# Side-chain changes in a minibinder against a Microctonus methyltransferase

A phenylalanine on a target helix, flanked by other hydrophobic residues and near a polar loop, marked this site on the methylated-DNA--protein-cysteine methyltransferase from Microctonus. All structures and outcomes here were predicted, and none was measured.

Target sequence: MVIKVFTMNLNEYNNAVNLSKFKIIYGIHSSPFGNCLIGVTDDQIAICHLWFFDNLSDVCLKIMEDEWPGIELIEDKSVTNEIIKSIFSDVDDNVSIFLKGTDFQINVWEALMNIPKGNTVTYSDVAGMIENPKAIRAVATAIASNRIGYLVPCHRVFPKNNSNTKFRWGVQRKFAMLNYEKATKVIN

Starting binder, 64 residues: QFPPELFKGLSEEEKELLESLFTLAFQNKNNEEKIKEKIKEYKEKGILKEQIENFEKWLKEFKQ

The two are predicted to dock like this:
């Protein structure tokens, strides 16, 4: 899978909202990791939101509304179903993602994309990857703010010490993602 | 296979203890000795008996 990355800093986002430049098409689907809410931009069909949950789809939708203020959200499961197939099928499809955040957040999320599937690194490793080794706490905060689970691989980052790991969508789901990647790693 | 059902029915304290084993298994470093120490501790306390057996089976397959 090749992932094409589109980015928008917060100033660019506010301008795009004021000009009504795009909408988000969303749907709820099953995945190998439970239910997921996926959102894509209507202009480039770029994945901007991928959240995992067990119950309470209304809560998950409210969170999406809060993460994308001023953007029209349109439910279309037929469009989003094709994107879900591209993410989780055996077909080697290309996908696009859309990152909205501060320049620092975008830099961190793009660095996560360089962590090989089936591998894990530490938060200090990610700080080194962005050439800011002192910014470990800021890196951890940026990683925790990721809106695109699995594809932006925040699940591949661990604390250096023996502390239990954390994950926005639940530690058990983090382990499931890592195990899934090990089992589906393309070798031979 | 990863067994998410291993966590069903556990207290929050039990979940944290089992999660510490998986955390050590997924870290990109050799935690074999630390895993053995935790398993010994849990066995001595008589906790997570079924979960430990399934974790050990999973770990053997995962490391291959």
């Amino acid at each position: 899978m090749v992932i094409k990355v589109f980015t928008m800093n917060l100033n660019e986002y506010n301008n795009a909202v004021n000009l009504s430049k795009f909408k988000i098409i969303y749907g709820i689907h099953s995945s190998p990791f439970g239910n997921c809410l996926i959102g894509v931009t209507d202009d480039q069909i770029a994945i901007c939101h991928l959240w995992f949950f067990d119950n309470l789809s209304d809560v998950c939708l409210k969170i999406m509304e809060d993460e994308w203020p001023g953007i029209e959200l349109i439910e279309d499961k037929s469009v989003t179903n094709e994107i879900i197939k591209s993410i989780f099928s055996d077909v080697d499809d290309n996908v696009s993602i859309f990152l909205k955040g501060t320049d620092f957040q975008i830099n961190v999320w793009e660095a996560l994309m360089n962590i090989p599937k089936g591998n894990t690194v530490t938060y200090s490793d990610v700080a080194g990857m962005i050439e800011n080794p002192k910014a470990i706490r800021a890196v951890a905060t940026a990683i925790a703010s990721n809106r695109i689970g699995y594809l932006v691989p925040c699940h591949r980052v661990f604390p250096k010490n023996n502390s239990n790991t954390k994950f926005r969508w639940g530690v058990q789901r983090k382990f499931a993602m890592l195990n899934y990647e090990k089992a589906t790693k393309v070798i031979n | 296979q990863f067994p998410p059902e291993l966590f069903k029915g556990l207290s929050e304290e039990e979940k944290e203890l089992l999660e510490s084993l998986f955390t050590l298994a997924f870290q990109n470093k050799n935690n074999e000795e630390k895993i053995k120490e935790k398993i010994k501790e849990y066995k001595e306390k008589g906790i997570l008996k079924e979960q430990i057996e399934n974790f050990e089976k999973w770990l053997k397959e995962f490391k291959q």

That phenylalanine, target F175, was initially surrounded by binder F2 from helix 1 and E19, F22 and F26 from helix 2. Binder T23, F26 and Q27 lay against target F158. Each design changed the best binder so far, called the template. Residues numbered above 64 always belong to the target.

## Design 1: E19A

The E19A change was predicted to compromise affinity severely. In the template, this helix 2 glutamate rested against target V171 and F175. With alanine, the binder could not be placed reliably. The longer side chain may have supplied packing that this template needed, and E19 stayed.

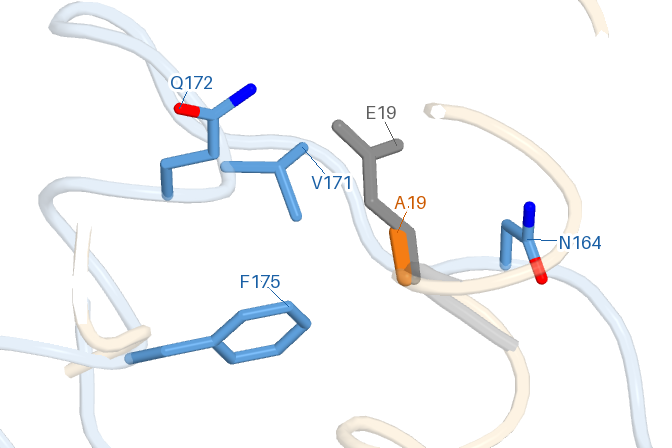
E19A overlaid on the template's pose near target V171 and F175, with the old side chain gray, the new one orange and target residues blue. Dashes in these pictures mark polar contacts in a single prediction; the text counts only contacts that most of the models share.

## Design 2: Q1S

Placed in the template, Q1S seemed favorable to predicted binding. Glutamine and serine at the binder's N-terminus both only grazed target N179, so the contacts did not explain the gain. S1 was carried forward.

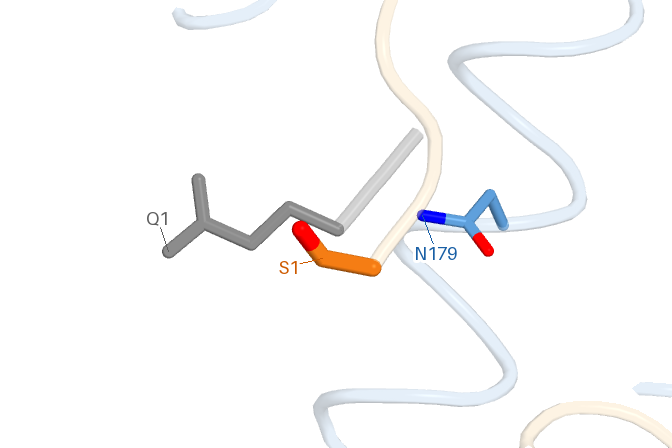
Q1S beside target N179.

## Design 3: F26L

When introduced into this binder, F26L greatly impaired predicted binding. Leucine still met target F175 and L178, but lost the packing against F158 and the backbone hydrogen bond to T120. Binder Q27 and N28 also lost hydrogen bonds to the target backbone at N161 and T120, respectively. The larger aromatic ring probably bridged the hydrophobic patch and helped seat the following binder loop. F26 was retained.

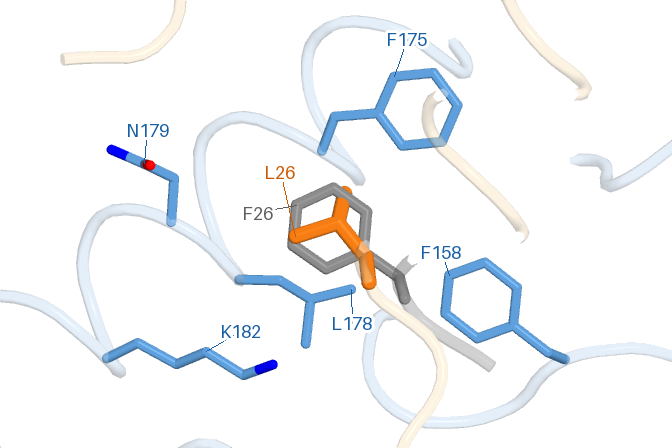
F26L among target F158, F175 and L178.

## Design 4: F22Y

With F22Y, the binder's modelled hold on the target was essentially unchanged. Either ring on helix 2 lay against target F175, suggesting room for the hydroxyl. Binder L6 gained contact with Q172, while E19 left F175 and N28 lost its bond to the T120 backbone. The template stood.

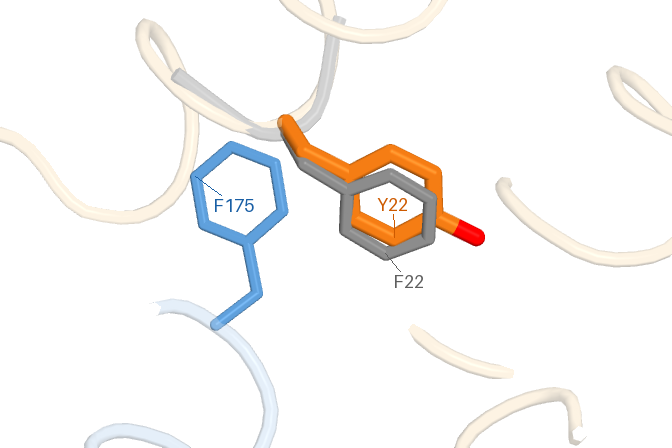
F22Y beside target F175.

## Design 5: F22N and F26Q

The prediction for F22N with F26Q was a probable large impairment. The two rings had together covered target F158, F175 and L178, and the design with amides had no dependable placement. Polar groups presumably suited this greasy surface poorly, although neither change could be blamed individually. Both were dropped.

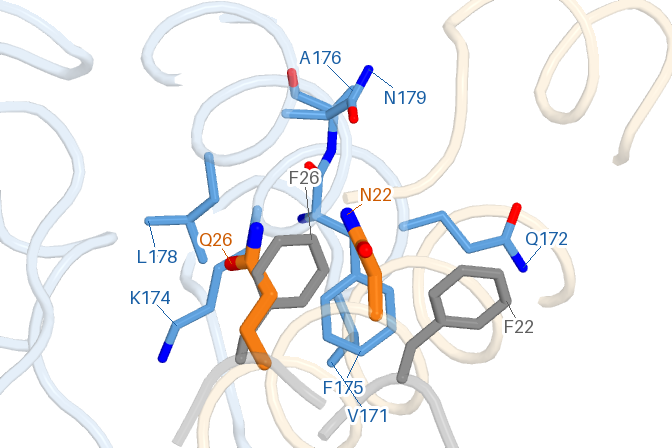
F22N and F26Q overlaid on the template's pose near target V171, F175 and L178.

## Design 6: F2L

The F2L change spared predicted affinity. Leucine in helix 1 kept the contacts with target F175 and N179 but gave up A176. An aliphatic side chain apparently served about as well as a ring here. The template kept F2.

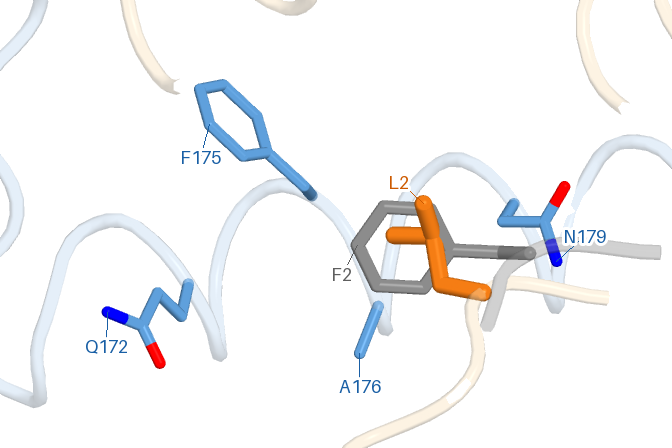
F2L near target F175, A176 and N179.

## Design 7: E16Q

In the template, E16Q seemed strongly unfavorable to computed binding. The backbone of binder E16, in helix 2, had hydrogen-bonded to target N164, which glutamine scarcely reached. Binder Q27 and N28 also lost their bonds to the backbone of N161 and T120. Removing the charge may have shifted the binder against these loops, though a backbone contact did not directly explain a need for glutamate. E16 stayed.

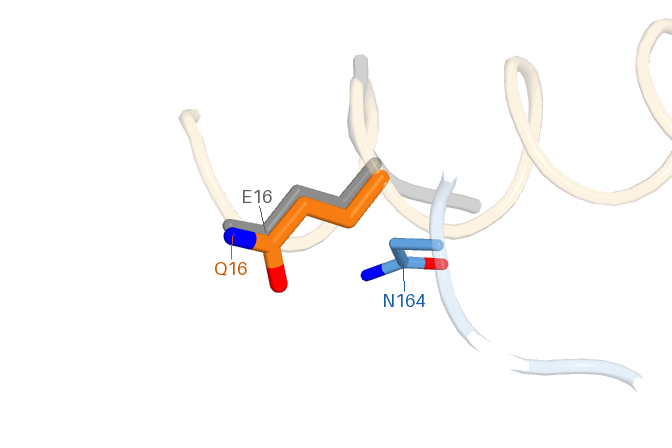
E16Q beside target N164.

## Design 8: K15E

Introducing K15E had no appreciable effect on predicted binding. Both side chains on helix 2 only brushed target Q172, and binder F7 picked up contact with F175. The position was probably too peripheral for a charge reversal to matter. The change was not kept.

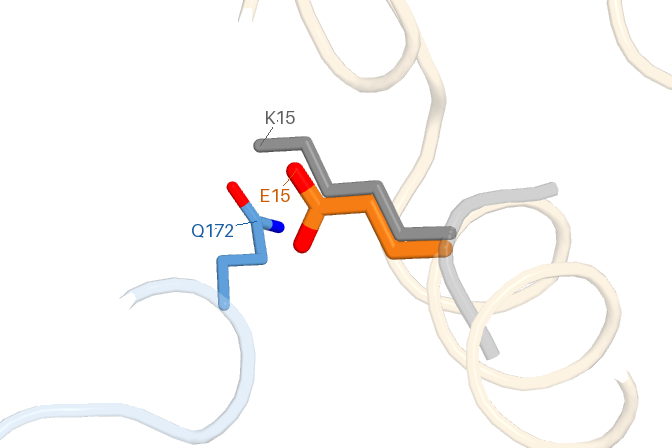
K15E beside target Q172.

## Design 9: N28D

With N28D, the binder's expected hold stayed about the same. The loop asparagine had hydrogen-bonded to target T120, whereas aspartate made no lasting contact, and binder K29 lost its bond to the K160 backbone. These bonds thus appeared dispensable, making the N28 bond an unlikely sole cause of the losses in designs 3 and 7. N28 remained.

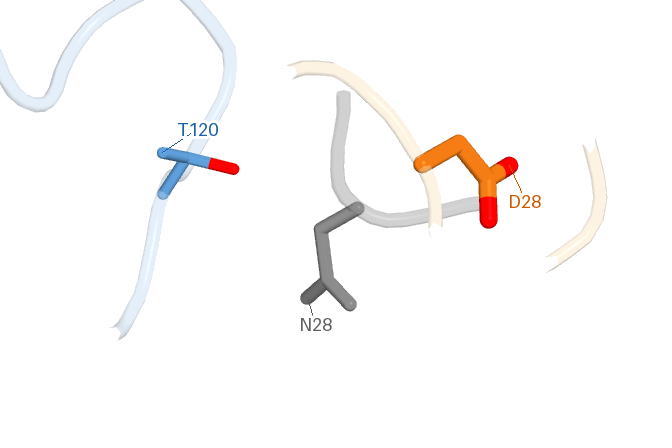
N28D beside target T120.

## Design 10: F26W

F26W was predicted to be a probable wash. Tryptophan preserved the backbone bond to target T120 and the packing against F158, F175 and L178, and extended to N179 and K182. Taken with F26L, this suggested that an aromatic ring spanning the patch mattered, while further bulk added little. The template kept phenylalanine.

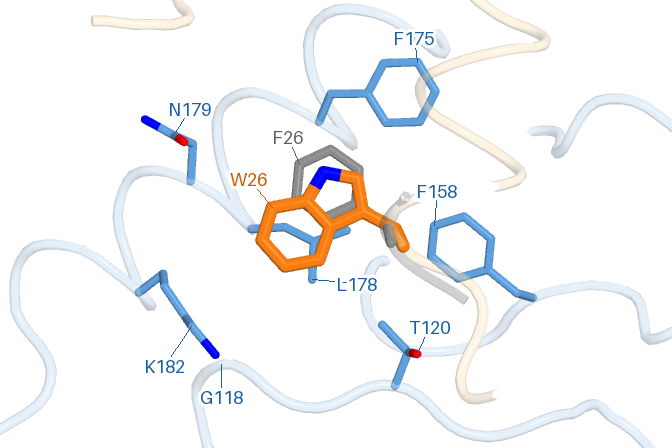
F26W among target T120, F158, F175, L178, N179 and K182.

## Design 11: P4M

The P4M change boosted predicted affinity. Proline in helix 1 had made no persistent contact, whereas methionine settled against target Q172. Its long, flexible side chain probably reached the nonpolar stem of that glutamine and widened the interface. M4 joined S1 in the template.

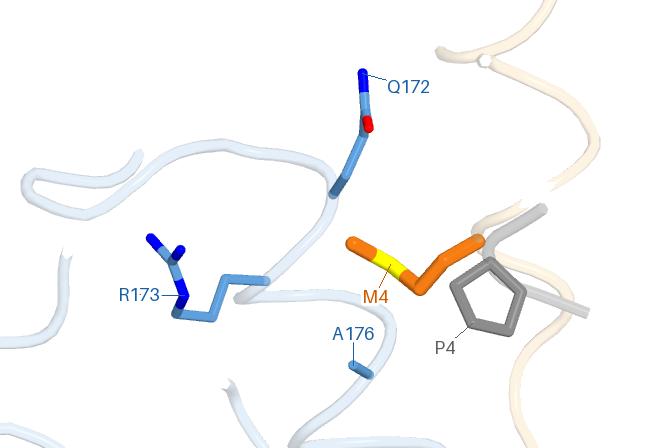
P4M near target Q172, R173 and A176.

## Design 12: F22R

Placed in the new template, F22R seemed highly unfavorable to predicted binding. Phenylalanine had leaned on target F175, and with arginine no convincing bound arrangement emerged. Since tyrosine was tolerated, the likely problem was putting a charge where a ring had covered hydrophobic surface. F22 stayed.

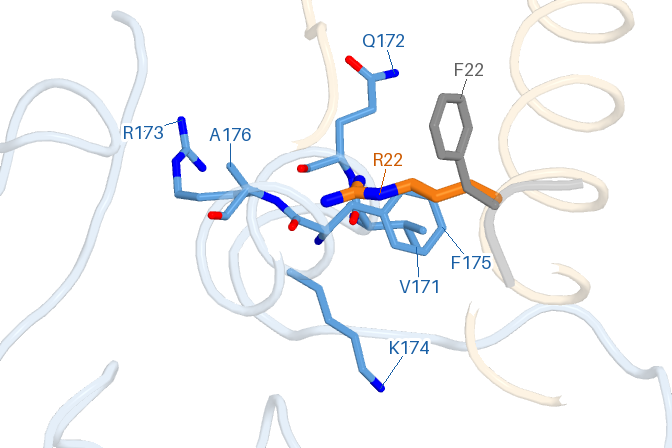
F22R overlaid on the template's pose near target V171, K174 and F175.

## Design 13: F2D and F22M

Introduced together, F2D and F22M impaired predicted binding. Aspartate gave up the packing against target F175, A176 and N179 and only skimmed A176, while methionine still met F175. Binder P3 moved against F175 and A176, and the S1 backbone bonded to N179. Losing hydrophobic cover at position 2 was a plausible cause, but neither change was tested alone. Neither was kept.

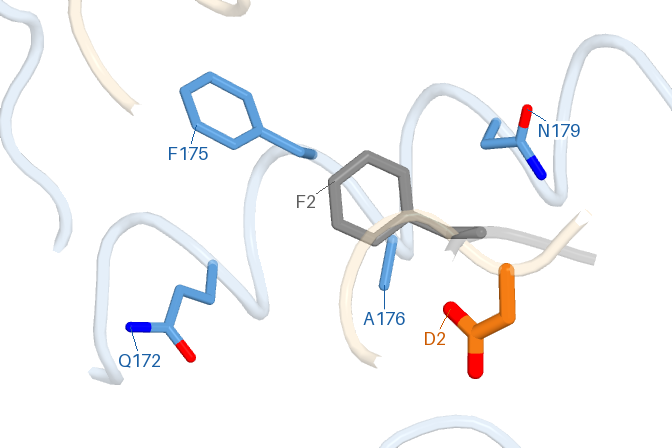
F2D near target F175, A176 and N179.

## Design 14: P3I and E19A

With P3I and E19A, the binder's modelled hold tightened. Proline had lacked a stable contact, but isoleucine took over target F175, A176 and N179 from binder F2. Binder M4 gained contacts with target F33, R173 and A176, and A19 touched V171 and F175 as glutamate had.

E19A alone had been very damaging in design 1, so its effect evidently depended on context. Closer packing by helix 1 may have made the long side chain unnecessary, although the separate contributions were not isolated in this template. Both changes were carried forward.

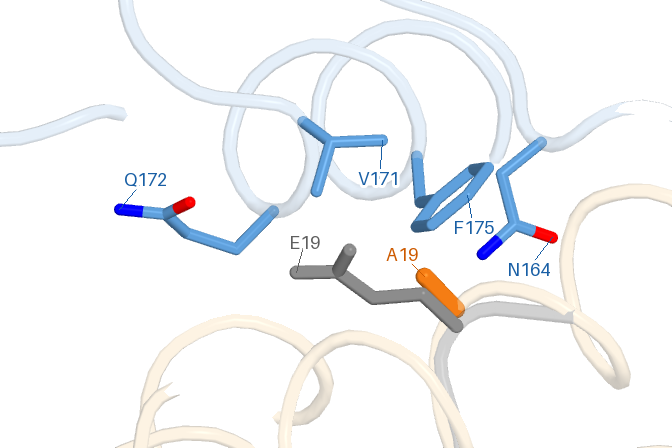
E19A near target V171, Q172 and F175.

## Design 15: T23F and F62T

The prediction for T23F with F62T was a probable severe impairment. In helix 2, T23 had touched target F158, and phenylalanine added P159, N161 and N162. In helix 4, F62 had rested on target K182, whereas threonine only grazed N179. Binder F7 and A19 lost contact with F175, and E16 lost its backbone bond to N164. The new ring may have wedged helix 2 away, or the loss of F62 may have been responsible. Both changes were dropped.

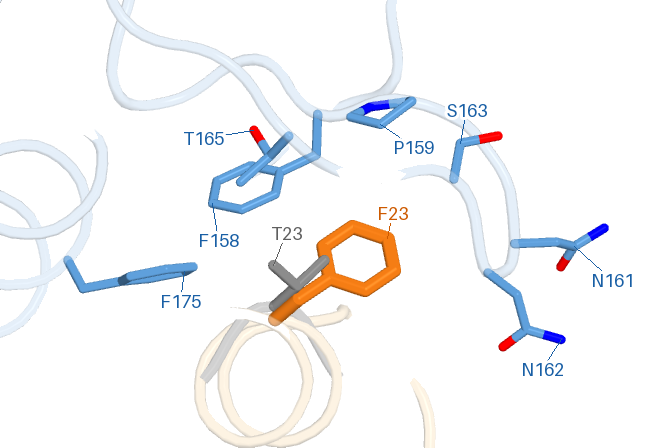
T23F near target F158, P159, N161 and N162.

## The final design and what the target favored

Design 14 was the best overall. It carried Q1S, P3I, P4M and E19A, and was predicted to be far better than the start, with a confidently modelled interface.

Final sequence: SFIMELFKGLSEEEKELLASLFTLAFQNKNNEEKIKEKIKEYKEKGILKEQIENFEKWLKEFKQ

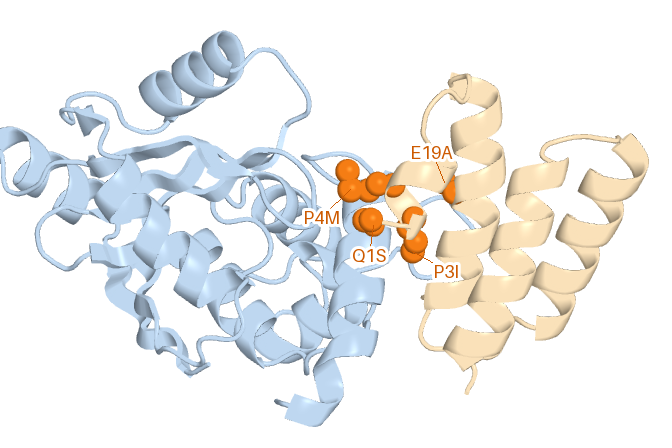
The final complex, with the target pale blue, the binder pale orange and side chains that differ from the start as orange spheres.

The predictions favored a hydrophobic enclosure around target F175. On binder helix 2, that meant phenylalanine or tyrosine at 22, and phenylalanine or tryptophan at 26 to reach F158 as well. On helix 1, I3, M4 and F7 covered the target helix from Q172 to N179. At the polar edge, glutamate was favored over glutamine at 16, and serine over glutamine at 1. Binder T23, Q27, K34, W58 and F62 also lined the interface but were not tested individually.

The predictions disfavored leucine at 26, arginine at 22, and the pairs F22N with F26Q, F2D with F22M, and T23F with F62T. Alanine at 19 fared well only in a binder that also carried S1, I3 and M4.